Interviewer: The target is a Lon N-terminal domain-containing protein from Idiomarinaceae, possibly a single domain of it: MQQYQQLQLFPLTSHIMPGGRMKLKVFEPRYTRLVKECLQNNSEFVVAMFNNEHATTSSDYLLPYATTVKIIDFEPRDDGLLGITVEGKSRVRIDEHWSESDKLRFGKIEYLENWPELSLDNAADKLKTRLQEAFETYPELSELLPDLGYEKLDWVCSRWLEILPLDVYTKQELIRCESCLKAKEYLLDLIR

The starting design is a 64-residue minibinder: MKKLDLEENLPDVIAFYRELTQAFINNEPLSDEEIEELIEKFAGKSEVFKYIAEEYRKFRALVQ

In silico complex, binder last:
Amino acid sequence: MQQYQQLQLFPLTSHIMPGGRMKLKVFEPRYTRLVKECLQNNSEFVVAMFNNEHATTSSDYLLPYATTVKIIDFEPRDDGLLGITVEGKSRVRIDEHWSESDKLRFGKIEYLENWPELSLDNAADKLKTRLQEAFETYPELSELLPDLGYEKLDWVCSRWLEILPLDVYTKQELIRCESCLKAKEYLLDLIR
Amino acid sequence: MKKLDLEENLPDVIAFYRELTQAFINNEPLSDEEIEELIEKFAGKSEVFKYIAEEYRKFRALVQ
Repeated sequence: MQQYQQLQLFPLTSHIMPGGRMKLKVFEPRYTRLVKECLQNNSEFVVAMFNNEHATTSSDYLLPYATTVKIIDFEPRDDGLLGITVEGKSRVRIDEHWSESDKLRFGKIEYLENWPELSLDNAADKLKTRLQEAFETYPELSELLPDLGYEKLDWVCSRWLEILPLDVYTKQELIRCESCLKAKEYLLDLIR
Repeated sequence: MKKLDLEENLPDVIAFYRELTQAFINNEPLSDEEIEELIEKFAGKSEVFKYIAEEYRKFRALVQ
């Protein structure tokens, strides 16, 4: 059942999928406000992707498919800034967005169903093996993750979409899908 | 996406991409000199490193 909400948006050059984690350094007053409001209301915000082909004043500078995140940890820093760790929760589509006077952006959000859990099959075993190789070579890529869900195709595909330098339009076409199957197909062709 | 040869350099490409995006997220964007030093650190020779660096420069310019 779809339900529309207005949530704060945090635009980034990267993206997060449900089950992913990232650390954010909060240095602008508008994002300090975002953190305070989300903690007070026990609410989520949206990590949205920049469209690097459009100016920040354009209605097209944020891409529509995104993920809500929840703040799962925070640490005050000695420089007066706030570090937070967030975890991806729900797939969403941003139907509209606007800025308030402090330039904090809000969006009208349509919730989407998260990708169904699918078991990793033999055809996709290479995606698991190469992901394991990357995480073993650079442990910082997975250091925040509580579990490594290698037996789940949707989990493996989600991690790949988070770490690969795909252009933003490709990422949007894959993450807008109702399952990981298009991402699987794309990743198998890309990762040999 | 453009045809990129990721096979031999995949973990290094991913690590390089993460370094660039994390620096941006932390409001400590890398200079052109720092990007080149980072490419050398990962022993990068392929067009994919150049592609990633150019996309990063676009984002850096956009938010300045």

How does it sit?

Designer: Every structure and binding effect here is a model's prediction, not an experimental finding. The binder's first helix lies along a largely hydrophobic target surface that includes Tyr138, Leu141, Trp160 and Ile163. Its third helix meets the target loop around Phe50 and Asn52. Each round is compared with the reference, the best design so far.

Interviewer: What does methionine in place of Leu62, on the third helix, do?

Designer: It is predicted to stabilize the complex, and becomes the reference. Leucine lies against target Asn52, Ala55 and Thr56. Methionine gives up Ala55 but reaches Phe50, Asn51 and Tyr61, probably because its longer, flexible chain follows the loop better.

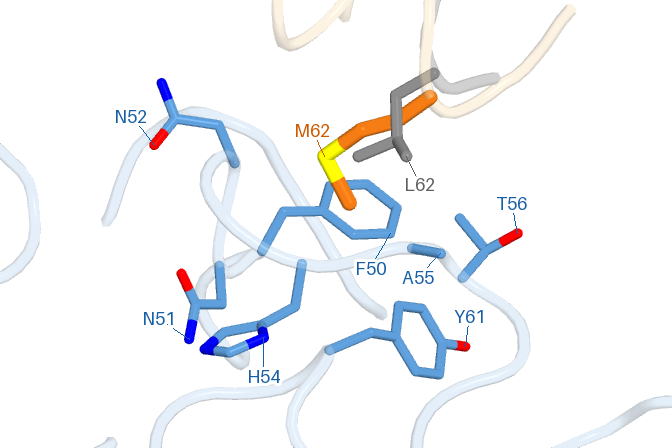
Methionine in place of Leu62 near target Phe50, Asn52 and Tyr61, with the old side chain gray, the new one orange and target residues blue. Here and below, any dashes link polar atoms that lie close in one sampled model; the discussion ignores those that don't recur across predictions.

Interviewer: And leucine in place of Tyr17, on the first helix?

Designer: That is predicted to destabilize the complex greatly. Tyrosine rests on target Ile163, Leu164 and Pro165 and hydrogen-bonds to Lys171. Leucine cannot make that bond, but the variant has no reliable placement, so its contacts are unknown.

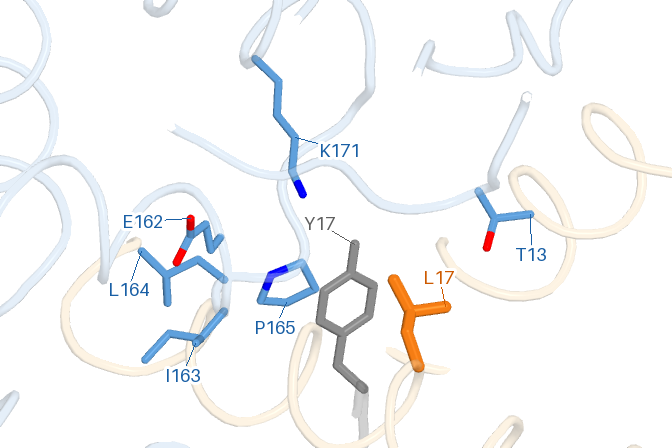
Leucine in place of Tyr17, overlaid on the earlier pose, near target Ile163, Pro165 and Lys171.

Interviewer: What about methionine in place of Ala15, on the same helix?

Designer: A large stabilization is predicted, and the reference now carries both methionines. Alanine touches only target Tyr138, whereas methionine extends to Glu140 and Leu141, plausibly burying surface that was left uncovered.

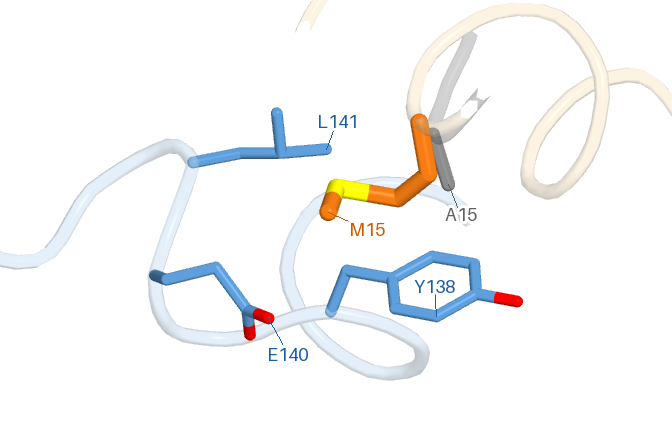
Methionine in place of Ala15 beside target Tyr138, Glu140 and Leu141.

Interviewer: On the second helix, glutamine in place of Phe42?

Designer: The change is predicted to destabilize the complex. Phenylalanine only grazes target Tyr138, and glutamine makes no lasting contact. Binder Phe59 also loses target Val168, so the ring may help hold the binder's helices in position.

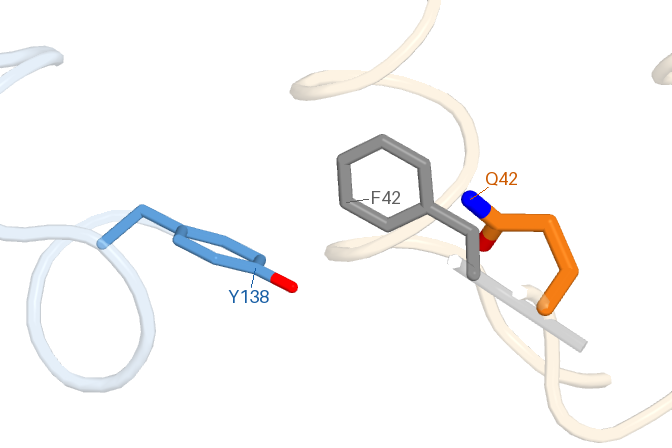
Glutamine in place of Phe42 near target Tyr138.

Interviewer: How does lysine in place of Pro11, early in the first helix, fare?

Designer: The complex is predicted to be less stable. Both residues lie against target Glu133, Ala134, Thr137 and Tyr138, and lysine forms no salt bridge with the glutamate. These contacts don't explain the decline.

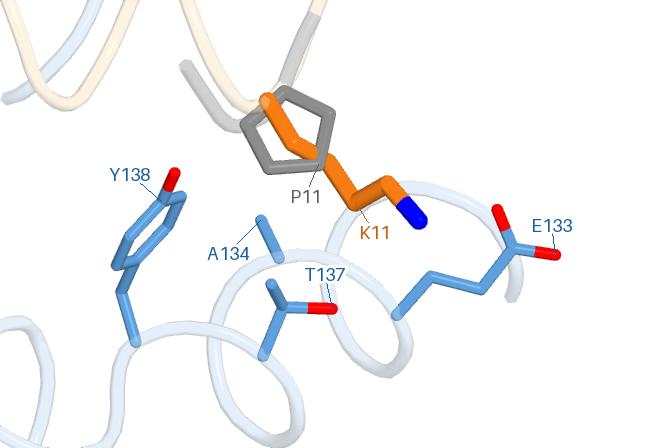
Lysine in place of Pro11 beside target Glu133, Ala134, Thr137 and Tyr138.

Interviewer: Take arginine in place of Leu4, aspartate in place of Glu28 and serine in place of Tyr51 together.

Designer: The set is predicted to destabilize the complex. In the binder's loops, position 4 leaves target Pro165, and the shorter acid at 28 loses the salt bridge to target Lys25. On the third helix, position 51 loses its faint touch on target Pro165 and Asp167. No single change can be blamed.

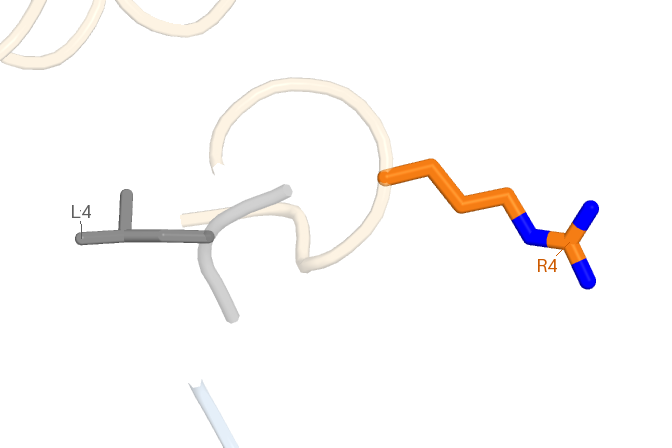
Arginine in place of Leu4, with the old binder overlaid on the new pose and no target residue close enough to draw.

Interviewer: What about methionine in place of both Leu4 and Leu6, with alanine in place of Tyr17?

Designer: Destabilization is the prediction. Met4 only skims the target, while Met6 keeps target Leu190 and adds Pro165. Ala17 retains Pro165 but loses Ile163, Leu164 and the bond to Lys171. Losing the tyrosine is a plausible cause, though this round doesn't isolate it.

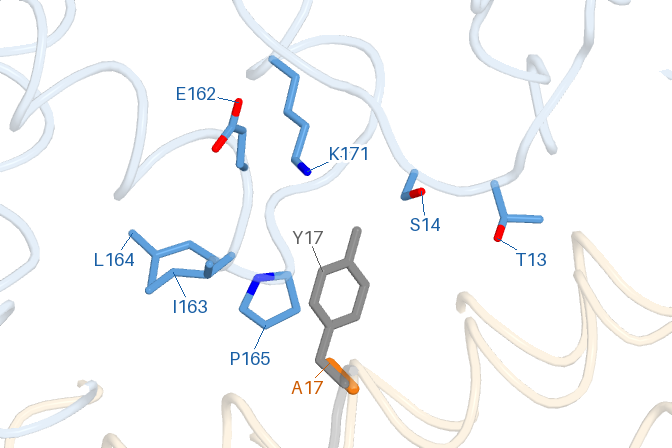
Alanine in place of Tyr17 near target Ile163, Leu164, Pro165 and Lys171.

Interviewer: And asparagine in place of both Pro11 and Met15, with arginine in place of Tyr51?

Designer: These are predicted to destabilize the complex severely. Asn11 hydrogen-bonds to target Thr137 but leaves Glu133, Asn15 keeps only Tyr138, and Arg51 has no steady partner. Small polar groups may cover this patch poorly, although the three effects can't be separated.

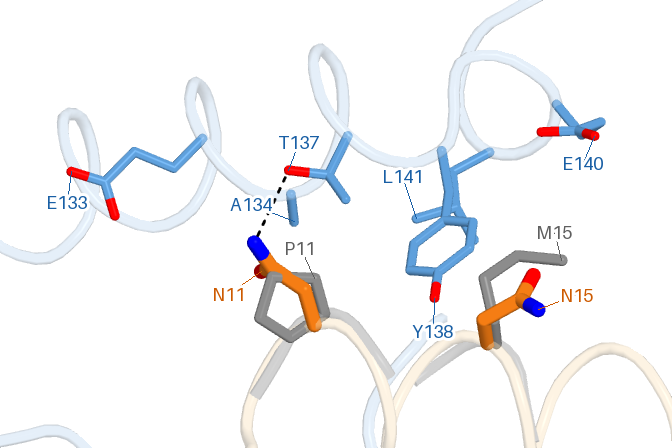
Asparagine in place of Pro11 and Met15 near target Thr137, Tyr138 and Leu141.

Interviewer: What happens with alanine in place of Glu55, on the third helix?

Designer: Predicted stability falls sharply. Glutamate sits near the like charge of target Glu53, but hydrogen-bonds to Asn52. Alanine loses that bonding, and binder Lys58 loses its salt bridge to Glu53. This polar network apparently outweighs any repulsion.

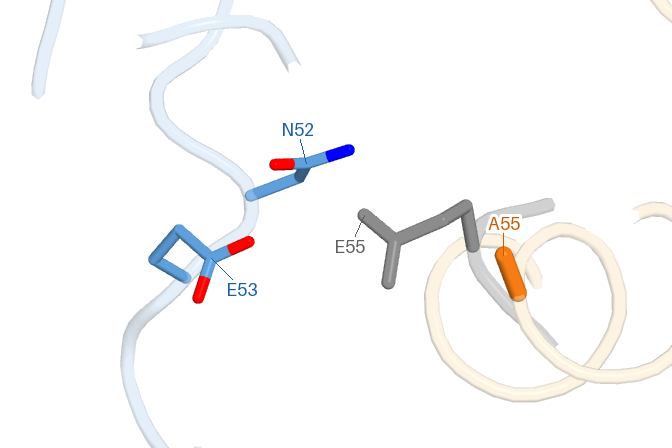
Alanine in place of Glu55 near target Asn52 and Glu53.

Interviewer: Now tryptophan in place of Phe24, threonine in place of Ile52 and glutamine in place of Met62?

Designer: Together they are predicted to destabilize the complex. Trp24, on the first helix, keeps target Thr13 and Phe50, and Thr52, on the third, keeps target Pro165. Gln62 retains only target Asn52, and binder Lys58 loses its salt bridge. Reduced packing at 62 is one possible cause.

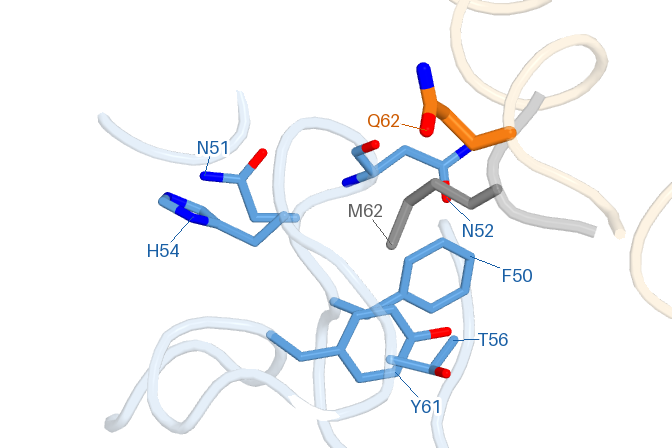
Glutamine in place of Met62 near target Phe50, Asn52 and Tyr61.

Interviewer: How about glutamine in place of Arg18, asparagine in place of Tyr51 and glutamate in place of Lys58?

Designer: The combination is predicted to be destabilizing. On the first helix, Gln18 trades target Glu140 for Leu141 and Ile163, hydrogen-bonding to the latter's backbone. Asn51 and Glu58 make no steady contact. Reversing the charge at 58 removes the salt bridge to target Glu53, which may offset any gain at 18.

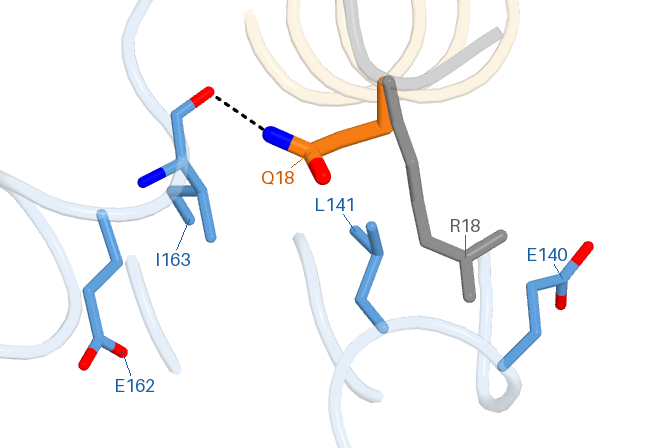
Glutamine in place of Arg18 near target Glu140, Leu141 and Ile163.

Interviewer: And tyrosine in place of Phe24?

Designer: That is predicted to destabilize the complex. The ring keeps target Thr13 and Phe50 and adds Leu12, but binder Glu55 and Lys58 lose some contact with target Asn52. A larger ring may disturb that neighboring site.

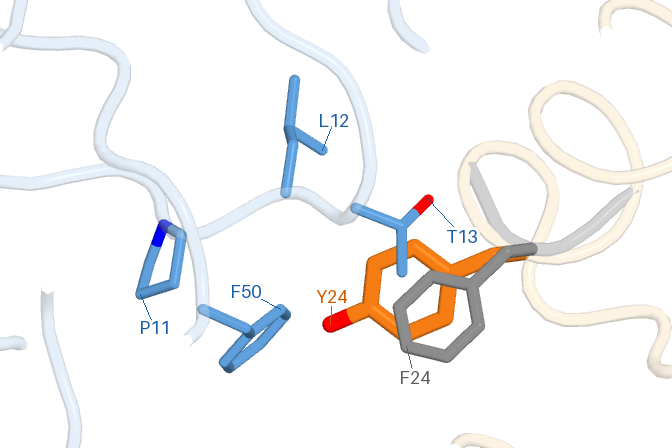
Tyrosine in place of Phe24 beside target Leu12, Thr13 and Phe50.

Interviewer: At the end of the first helix, tyrosine in place of Asn26?

Designer: A less stable complex is predicted. Tyrosine preserves the packing and backbone hydrogen bond with target Lys25 and adds target Leu24. Binder Glu55 loses its backbone bond to target Asn52, but the local contacts offer no explanation.

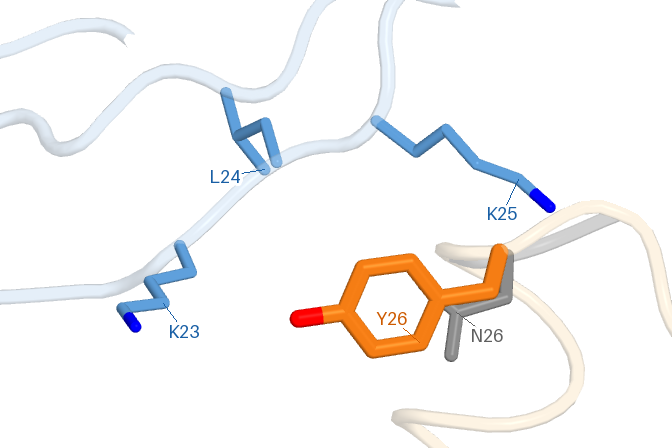
Tyrosine in place of Asn26 beside target Lys23, Leu24 and Lys25.

Interviewer: What does tyrosine in place of Pro11 do?

Designer: Predicted stability is essentially unchanged, so the reference stays. Tyrosine keeps proline's partners and adds hydrogen bonds to target Arg130 and Glu133. Such bonds may do little more than replace bonds to water.

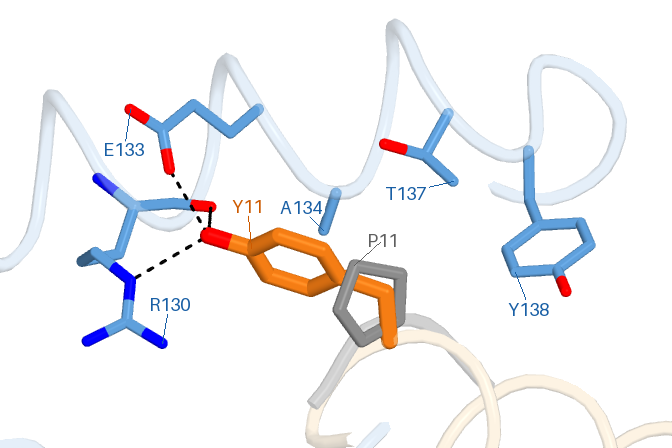
Tyrosine in place of Pro11 near target Arg130, Glu133 and Tyr138.

Interviewer: And threonine in place of Phe59, on the third helix?

Designer: It is predicted to leave stability about the same, and isn't kept. Threonine still touches target Thr13 and Phe50, loses Val168, and hydrogen-bonds to Asn52, which the ring merely rested on. That bond may compensate for the lost packing.

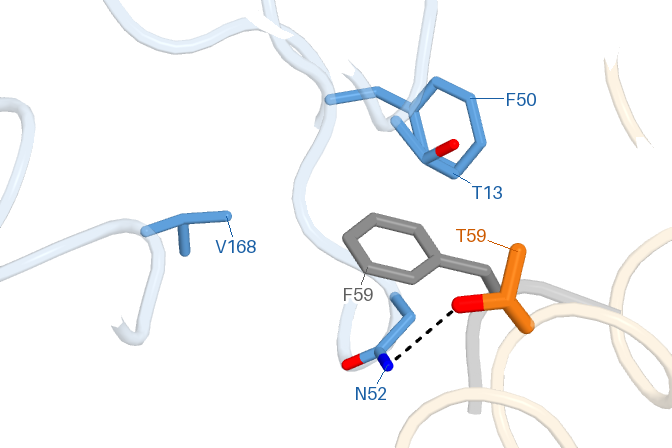
Threonine in place of Phe59 near target Thr13, Phe50, Asn52 and Val168.

Interviewer: What about glycine in place of Lys3, tyrosine in place of Arg18 and glutamine in place of Thr21?

Designer: The trio is predicted to stabilize the complex and joins the reference. Position 3 has no steady contact either way. Tyr18 rests on target Leu141, where arginine met Glu140. Further along the first helix, Thr21 only brushes target Thr13 and Ser14, while the longer glutamine lies against both and hydrogen-bonds to Thr13. Either helix change could help, but neither is isolated.

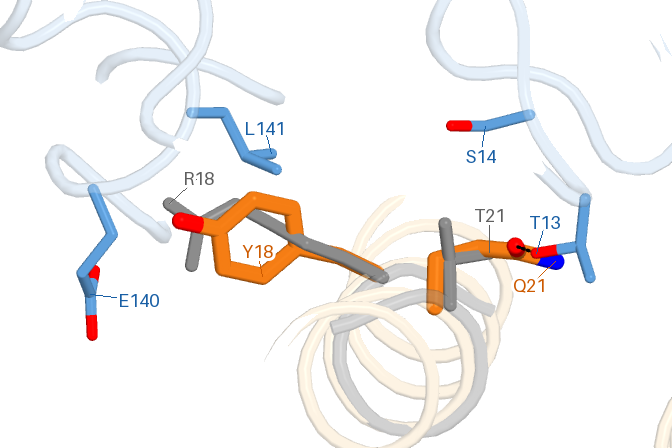
Glutamine in place of Thr21 and tyrosine in place of Arg18, near target Thr13, Ser14, Glu140 and Leu141.

Interviewer: And tyrosine in place of Pro11, threonine in place of Glu55 and leucine in place of Lys58?

Designer: They are predicted to destabilize the complex. Tyr11 again bonds to target Arg130 and Glu133, but Thr55 and Leu58 scarcely reach Asn52, and the salt bridge to Glu53 disappears. Since Tyr11 alone is neutral in the earlier reference, the lost polar network is the likelier cause.

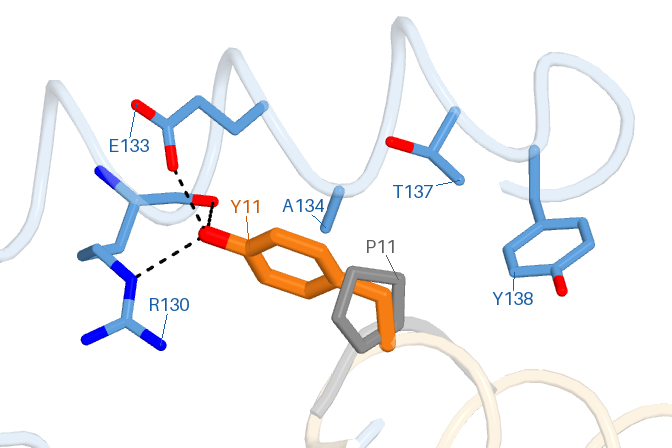
Tyrosine in place of Pro11 beside target Arg130, Glu133 and Thr137.

Interviewer: Which design comes out best overall?

Designer: The one carrying Gly3, Met15, Tyr18, Gln21 and Met62. Its modelled interface is confident, and it is predicted to form a far more stable complex than the start.

Its sequence is: MKGLDLEENLPDVIMFYYELQQAFINNEPLSDEEIEELIEKFAGKSEVFKYIAEEYRKFRAMVQ

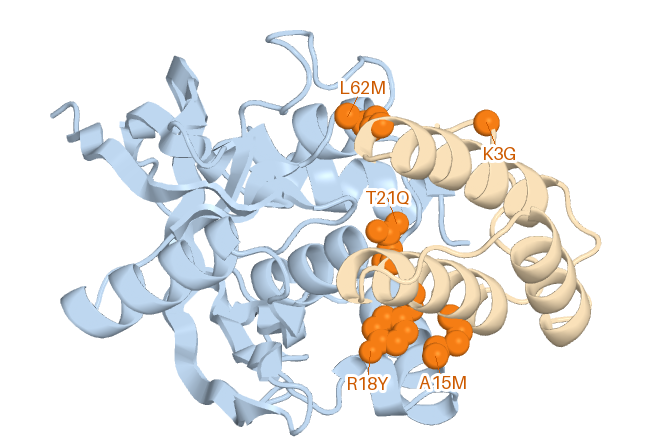
The final complex, with the target pale blue, the binder pale orange and side chains that differ from the start as orange spheres.

Interviewer: So what does this target want from a binder?

Designer: The predictions favor long, flexible hydrophobic side chains at binder position 15, against target Tyr138 and Leu141, and at 62, against the Phe50 loop. They favor keeping Tyr17 for its packing and its bond to target Lys171, and Glu55, probably with Lys58, for the polar network at target Asn52 and Glu53. Tyr18 and Gln21 are supported only as part of a set.

Binder position 11 accepts proline or tyrosine, and 59 accepts phenylalanine or threonine. The predictions argue against shrinking Tyr17 or Glu55, enlarging Phe24, or placing lysine at 11, tyrosine at 26 or glutamine at 42. An added contact is not enough on its own, particularly when bonding to target Asn52 is lost along the way.